Design review: a minibinder against a Lysobacter resolvase N-terminal domain protein

Target sequence: MDPFIIPPTDPREPLRIAMYCQTLWADTDFIGYQKTVITDTLRRCADVPPVLSTYIDNGYCANTQIRPDFQRLLLDVAARKIDVIAVCDWGRLATTDADMGQLLRFFYQHDTLVIECKTTPARLVLLAA

Starting binder, 70 residues: MREVIRATARFVARYPRKHRRLGLIKAYTEEEAAEEIERELERKSKKQLRKIFERAAEMDEEVRRALEEA

Computed backbone of the complex, before any changes:
């Protein structure tokens, strides 16, 4: 039993999953592709459908803080509203290993996991090297 | 190397319920999850492991100490 349960938990309580999609250049087809990859993967994995929240930065570089929905995602993570961040691949979140490491530190500090869904099965980004 | 793998697996295994719900592991307990993650890490190349260990060492003291002693 996890001694820090509030809320504990019914093990079947839905995960709160943030679907994050990003493109460097505006491309609604590529955003749609990323959504499909993520939702297909989550459908195959979940025995209880997750609660999905969608965050989209269409035409923003992943190496900057100037990503409106990424900023909103970070605030929601800090507020502990998110259990898992799902991306098609980790390059949607960061362009360097150093930046990804900083993000992972922040996410794990707030009990938030990050998965990439381009592979089958999905992979934990911490272990995707 | 084995000690760094075990430390890293224990760090990652802190969330066994989420891992299970995502299909990443079958284990119910932290200890079982750590064993399952160890097996996954053991299949990775040394280059992959080095990157993973560096990431985990930035987040967890046990991993950092194990990496320094290796």
């Amino acid at each position: 039993m996890d001694p820090f349960i509030i809320p504990p938990t019914d093990p079947r309580e839905p995960l709160r999953i943030a679907m994050y999609c990003q493109t460097l250049w505006a491309d609604t087809d590529f955003i749609g592709y990323q959504k499909t990859v993520i939702t297909d993967t989550l459908r195959r994995c979940a025995d209880v459908p997750p609660v999905l929240s969608t965050y989209i930065d269409n035409g923003y570089c992943a190496n900057t803080q100037i990503r409106p929905d990424f900023q909103r995602l970070l605030l929601d993570v800090a507020a502990r509203k998110i259990d898992v961040i799902a991306v098609c691949d980790w390059g949607r979140l960061a362009t360097t290993d150093a930046d990804m490491g900083q993000l992972l530190r922040f996410f794990y500090q707030h009990d938030t996991l990050v998965i990439e869904c381009k592979t089958t099965p999905a992979r934990l980004v911490l272990l995707a090297a | 190397m084995r000690e760094v793998i075990r430390a890293t697996a224990r760090f990652v295994a802190r969330y066994p319920r989420k891992h299970r719900r995502l299909g990443l592991i079958k284990a119910y307990t932290e200890e079982e999850a750590a064993e399952e993650i160890e097996r996954e890490l053991e299949r990775k190349s040394k280059k992959q492991l080095r990157k993973i260990f560096e990431r985990a060492a930035e987040m967890d003291e046990e991993v950092r100490r194990a990496l320094e002693e290796a």

The site on the Lysobacter resolvase N-terminal domain protein had two largely hydrophobic patches, one around target Leu15, Val84, Leu113 and Ile115, the other around target Leu104, Tyr108, Leu126 and Leu127. The target's Asp47, Asp83, Asp97 and Asp111 added negative charge. The binder's first helix reached both patches, and its third helix met the second. All structures and binding effects here were computed rather than measured, and may be mistaken.

1. The first mutant put tryptophan in place of Tyr15 in the first helix and glutamine in place of Glu58 in the third. Tyr15 lay against target Tyr108, Asp111 and Leu113, while Glu58 formed a salt bridge with target Arg105. The computed result was tighter binding, and this mutant became the baseline. Trp15 kept the same neighbours and a hydrogen bond to target Asp111, while Gln58 gave up the bridge. The larger ring may have covered the patch better, but neither change was tested alone.

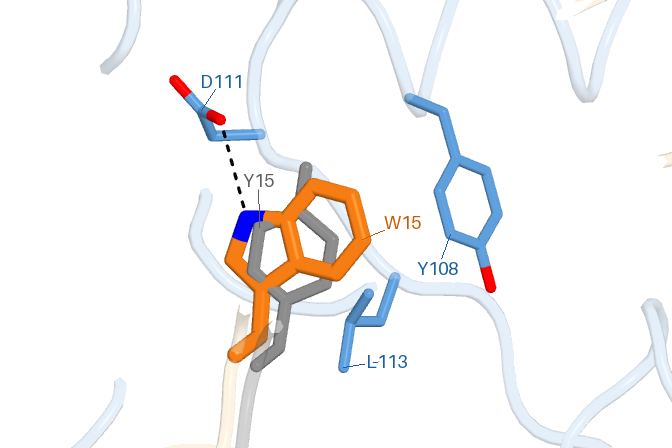
Tryptophan (new, orange) in place of Tyr15 (old, gray), with target Tyr108, Asp111 and Leu113 (blue). Each close-up shows one of several predicted models, with close polar atoms joined by dashes; the text follows the consensus of the predictions, so the two can differ.

2. Alanine went in place of Arg20 and glutamate in place of Arg21, both in the first helix. Arg20 had no lasting contact, whereas Arg21 rested on target Leu15 and Val48 and paired with target Asp47. According to the model, the changes likely diminished binding greatly. No reliable bound arrangement emerged. Placing a negative charge near the aspartate was a plausible cause, although Ala20 may have contributed.

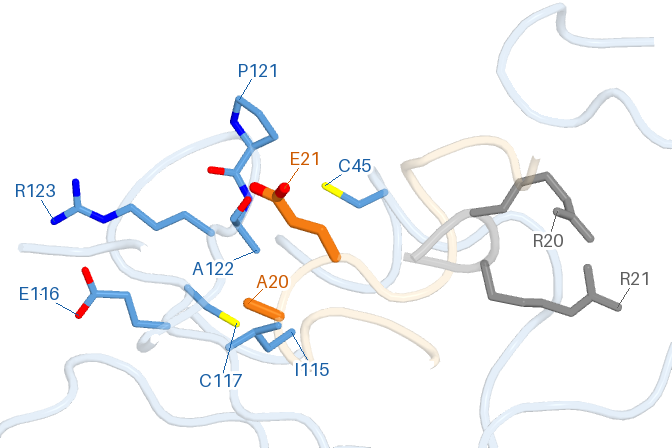
Alanine and glutamate in place of Arg20 and Arg21, overlaid on the baseline pose, with target residues including Cys45, Ile115 and Arg123.

3. Alanine was put in place of Leu41, a second-helix residue that only grazed target Leu127. The binder was predicted to bind much worse. Ala41 had no lasting target contact, and first-helix contacts shifted, with Leu22 leaving target Ile115. The leucine may have supported the binder's own fold.

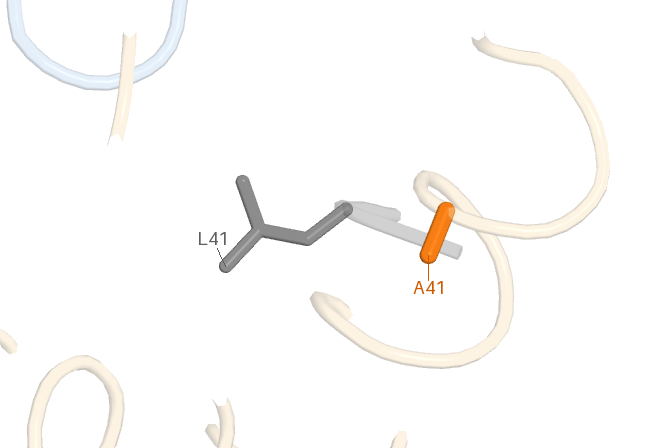
Alanine in place of Leu41, with the old binder overlaid on the new pose and no target residue near enough to draw.

4. This mutant had phenylalanine in place of Arg17 and glutamine in place of Leu22, both in the first helix. Arg17 hydrogen-bonded to the backbone of target Glu13, and Leu22 sat among target Leu15, Val84 and Ile115. Relative to the baseline, the pair was expected to be highly detrimental to binding. The binder shifted, Phe17 met target Pro7, and Gln22 found no steady partner. A polar amide probably suited the hydrophobic patch poorly, though its effect was not isolated.

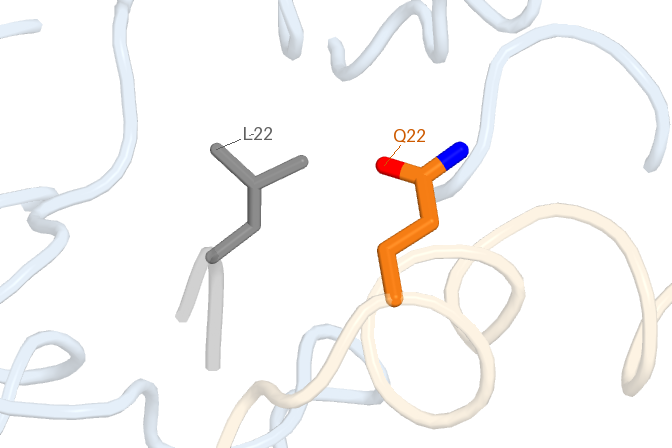
Glutamine in place of Leu22, with the old binder overlaid on the new pose and no target residue near enough to draw.

5. Methionine went in place of Leu22, again altering the contact with target Leu15, Val84 and Ile115. The calculation gave weaker binding. Met22 kept the first two partners but exchanged target Ile115 for Ile17. Hydrophobicity alone seemed insufficient, and the longer, more flexible chain may have fitted less snugly.

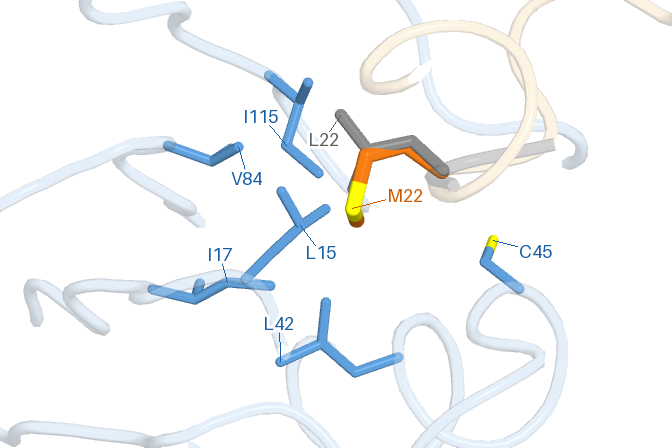
Methionine in place of Leu22, with target residues including Leu15, Ile17, Val84 and Ile115.

6. Valine was put in place of both His19, which lay against target Leu124 from the first helix, and Lys26, a loop residue with no persistent target contact. The model suggested that this diminished binding. Val19 met target Leu113 and Val26 reached target Ile6, while Trp15, Arg17 and Arg21 lost hydrogen bonds to the target. Valine's low helix preference may have mattered at position 19, but either change could have been responsible.

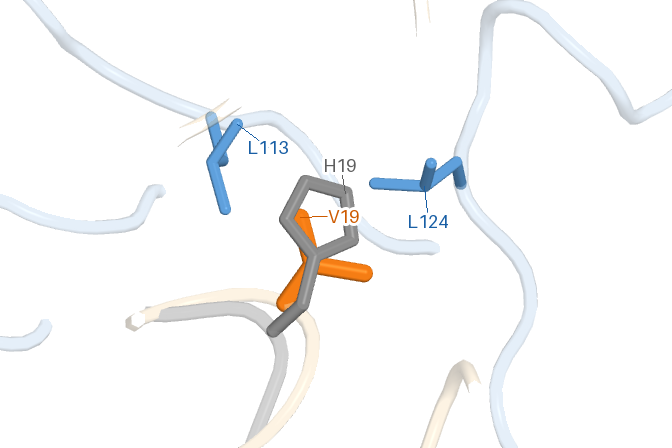
Valine in place of His19, with target Leu113 and Leu124.

7. Leucine went in place of Lys26, the loop residue without a steady target partner. This made the binder bind much worse in the prediction. Leu26 touched target Pro3, and Arg17 and Arg21 lost hydrogen bonds to the target backbone. Like valine before it, leucine reached the target's N-terminal segment, which apparently offered no useful hydrophobic anchor.

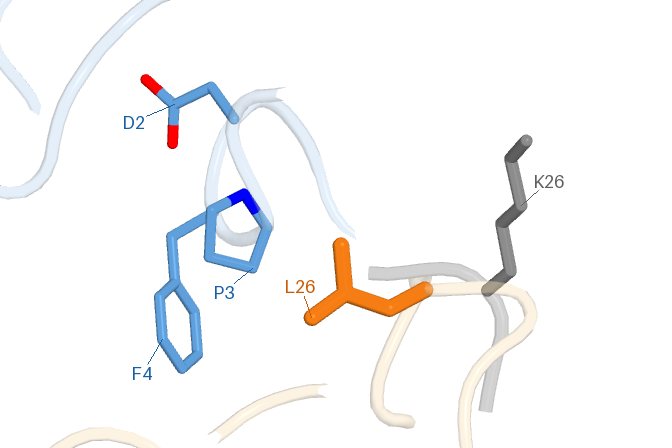
Leucine in place of Lys26, with target Asp2, Pro3 and Phe4.

8. The changes were phenylalanine in place of Trp15 and tyrosine in place of Gln58. Trp15 contacted target Tyr108, Asp111 and Leu113, while Gln58 skimmed target Gly101 and Arg105. Against the baseline, the pair was predicted to be strongly detrimental. Phe15 kept its neighbours, but its ring could not hydrogen-bond to target Asp111, and Tyr58 settled on target Ala98, Gly101 and Gln102. The smaller ring at 15, the added bulk at 58, or both could have been the cause.

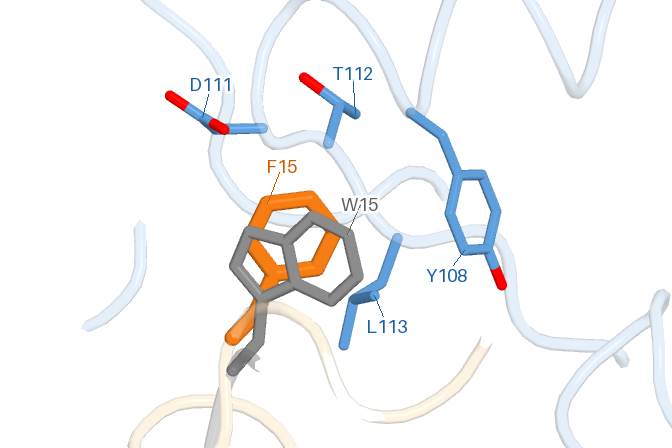
Phenylalanine in place of Trp15, with target Tyr108, Asp111, Thr112 and Leu113.

9. Tyrosine was put in place of His19, which rested on target Leu124. Computed binding was weaker. Tyr19 kept that contact, and Arg17 lost its hydrogen bond to target Glu13. These small differences did not clearly explain the result.

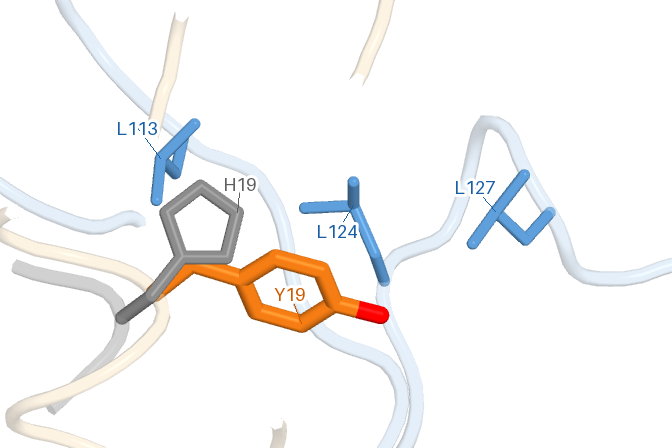
Tyrosine in place of His19, with target Leu113, Leu124 and Leu127.

10. Lysine went in place of Arg55, which hydrogen-bonded from the third helix to the backbone of target Val125 and Leu126. By the model's account, this likely enhanced binding, and Lys55 joined the baseline. It only brushed target Asp97, Leu104 and Leu126, while binder Tyr28 gained a contact with target Asp10. The positive charge was preserved, but the local contacts did not explain the gain.

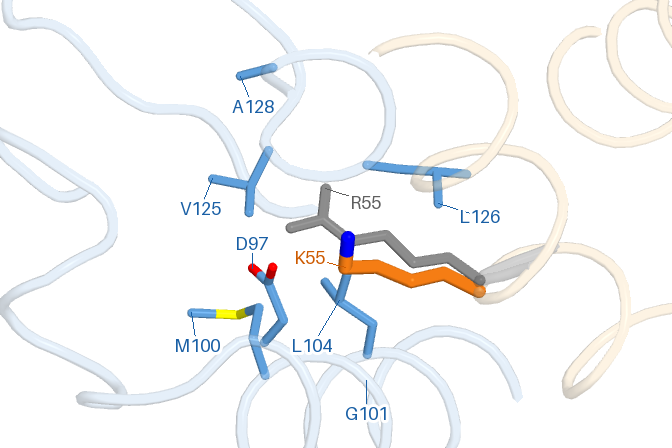
Lysine in place of Arg55, with target residues including Asp97, Leu104, Val125 and Leu126.

11. Isoleucine was put in place of Leu22, which still sat among target Leu15, Val84 and Ile115. The binder was predicted to bind far worse, and it could not be placed with confidence. Isoleucine is the same size as leucine but branches nearer the backbone. Together with the methionine result, this suggested that the position needed leucine's particular shape.

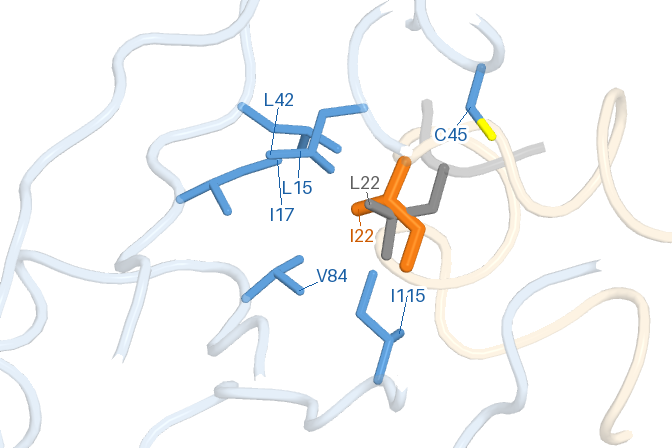
Isoleucine in place of Leu22, with target residues including Leu15, Val84 and Ile115.

12. Arginine went in place of Tyr28, a loop residue lying against target Asp10. Relative to the baseline, this was expected to be detrimental to binding. Arg28 made no lasting contact, and Arg20 and Arg21 lost the salt bridges they had by then formed with target Asp10. The ring may have helped to position the neighbouring loops.

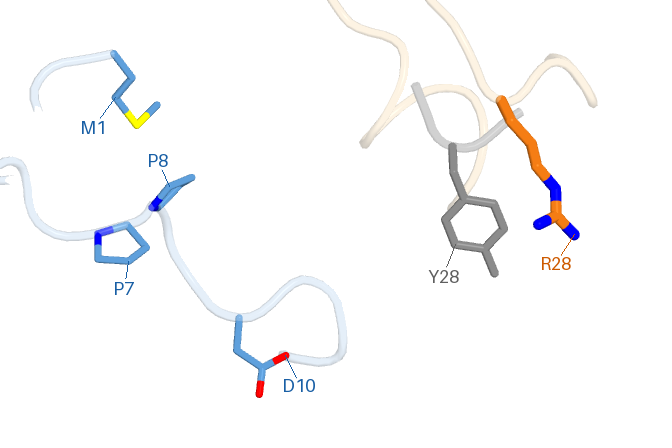
Arginine in place of Tyr28, with target Met1, Pro7, Pro8 and Asp10.

13. Glutamine was put in place of Glu40, a second-helix residue in marginal contact with target Leu127. The calculation gave much weaker binding, with no dependable pose. So faint a contact did not explain the loss, though the charge might have mattered within the binder.

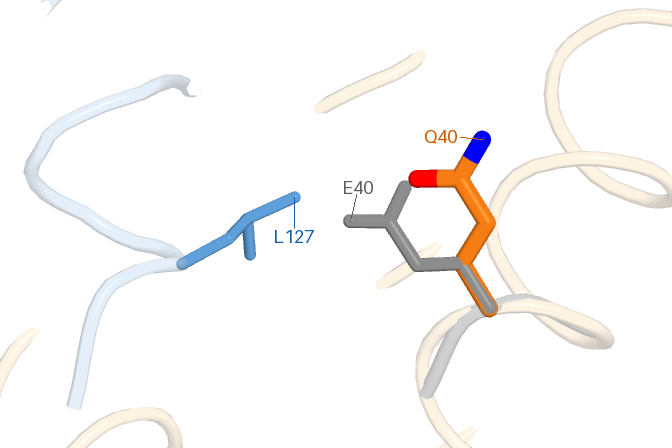
Glutamine in place of Glu40, overlaid on the baseline pose, with target Leu127.

14. Histidine went in place of Phe11, which pressed against target Tyr108 and Leu126 from the first helix. The model indicated that this likely diminished binding greatly, and it found no convincing complex. A smaller, more polar ring was probably a poor match for those hydrophobic side chains.

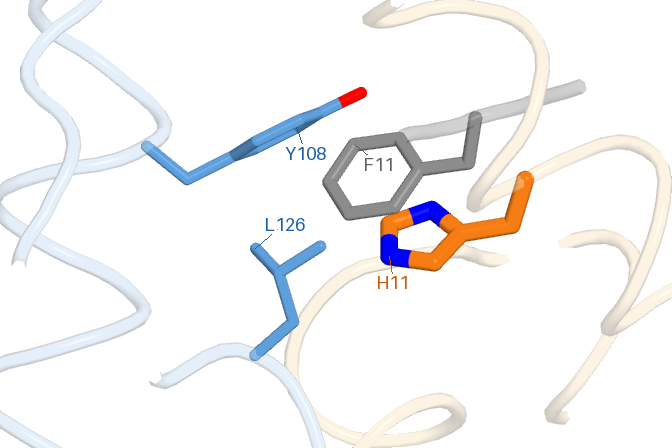
Histidine in place of Phe11, with target Tyr108 and Leu126.

15. This mutant had glutamate in place of Arg20 and histidine in place of Met59. Arg20 paired with target Asp10, and Met59, in the third helix, lay among target Leu104, Arg105, Tyr108 and Leu126. The changes were predicted to make the binder bind much worse, and its placement became uncertain. Charge repulsion at 20 and lost hydrophobic packing at 59 were both plausible but could not be separated.

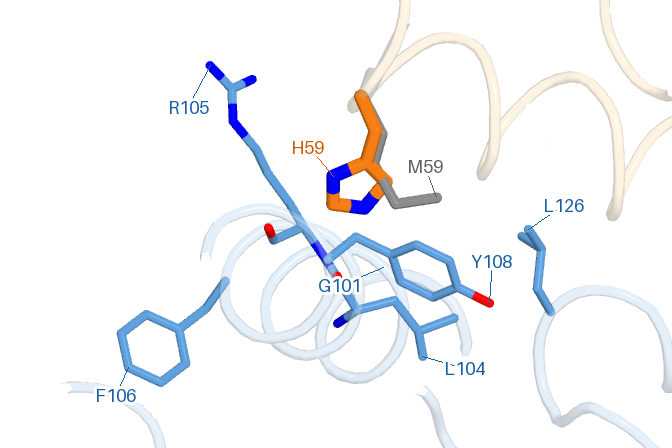
Histidine in place of Met59, overlaid on the baseline pose, with target residues including Leu104, Arg105, Tyr108 and Leu126.

16. Tyrosine was put in place of Pro16, a first-helix residue with no sustained target contact. Compared with the baseline, this was predicted to be highly beneficial, and it was carried forward. Tyr16 had no steady contact either, but Leu24 gained target Ala122 and Lys55 settled against target Asp97 and Met100. The salt bridges to target Asp10 disappeared, suggesting that they were dispensable. Proline lacks the backbone hydrogen-bond donor that a helix uses, so its removal may have let the binder seat better.

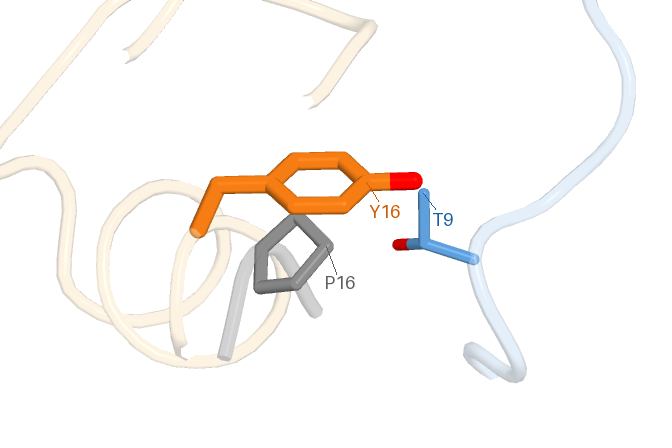
Tyrosine in place of Pro16, with target Thr9.

17. Valine went in place of Gln58, which lightly touched target Arg105. Computed binding was essentially unaltered, so the baseline kept glutamine. Val58 met target Gly101 and Gln102, Lys18 gained a salt bridge to target Asp111, and Lys51 lost its bridge to target Asp97. The gains and losses may have cancelled.

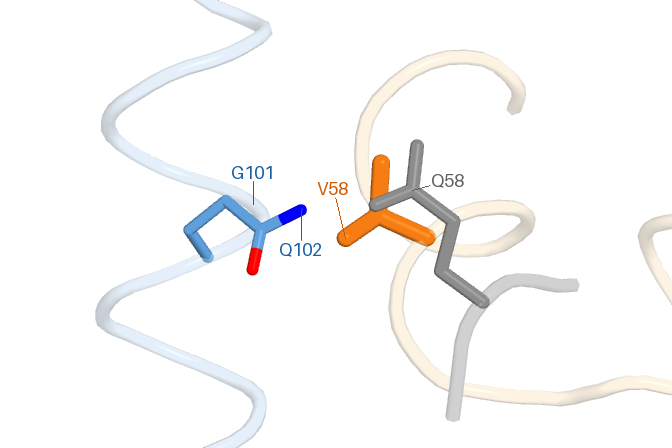
Valine in place of Gln58, with target Gly101 and Gln102.

18. The changes were tyrosine in place of Trp15 and isoleucine in place of Gly23. Trp15 rested on target Tyr108 and Leu113 and hydrogen-bonded to target Asp111, while Gly23, in the loop, grazed target Cys45 and Pro121. According to the model, the pair likely diminished binding greatly, leaving no trustworthy pose. Tyr15 had been accommodated in the starting design, which cast some suspicion on the bulky isoleucine just after the helix, but the effects were not separated.

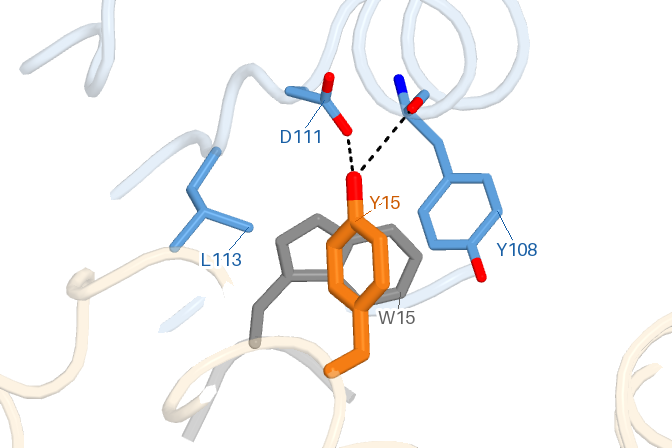
Tyrosine in place of Trp15, with target Tyr108, Asp111 and Leu113.

The best design was mutant 16, carrying Trp15, Tyr16, Lys55 and Gln58. It was predicted to bind far better than the start, with a confidently modelled interface.

Final sequence: MREVIRATARFVARWYRKHRRLGLIKAYTEEEAAEEIERELERKSKKQLRKIFEKAAQMDEEVRRALEEA

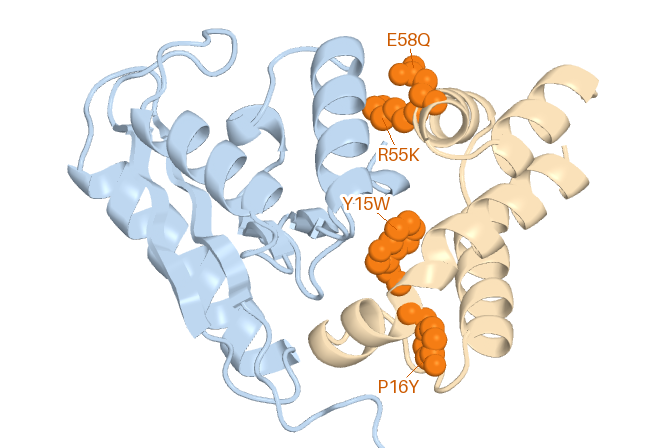
The whole final complex, with the target pale blue, the binder pale orange and the side chains that differ from the start as orange spheres.

The predictions favored well-fitted hydrophobic side chains on both patches. The clearest cases were leucine at binder position 22, against target Leu15, Val84 and Ile115, and phenylalanine at 11, against target Tyr108 and Leu126. Trp15 and Met59 also flanked target Tyr108, though both were varied only alongside other changes, and the untested Val12 and Ile52 covered target Leu127. Positive side chains met the acidic groups: Lys18 at target Asp83, Arg21 at target Asp47, and Lys51 and Lys55 at target Asp97. Lysine was favored over arginine at 55 and tyrosine over proline at 16, while position 58 accepted glutamine or valine.

The predictions disfavored even close substitutes for Leu22, histidine at 11, tyrosine at 19, arginine at 28 and mutants with a hydrophobic residue at 26 or glutamate at 20 or 21. They also favored keeping Glu40 and Leu41, despite how little either touched the target.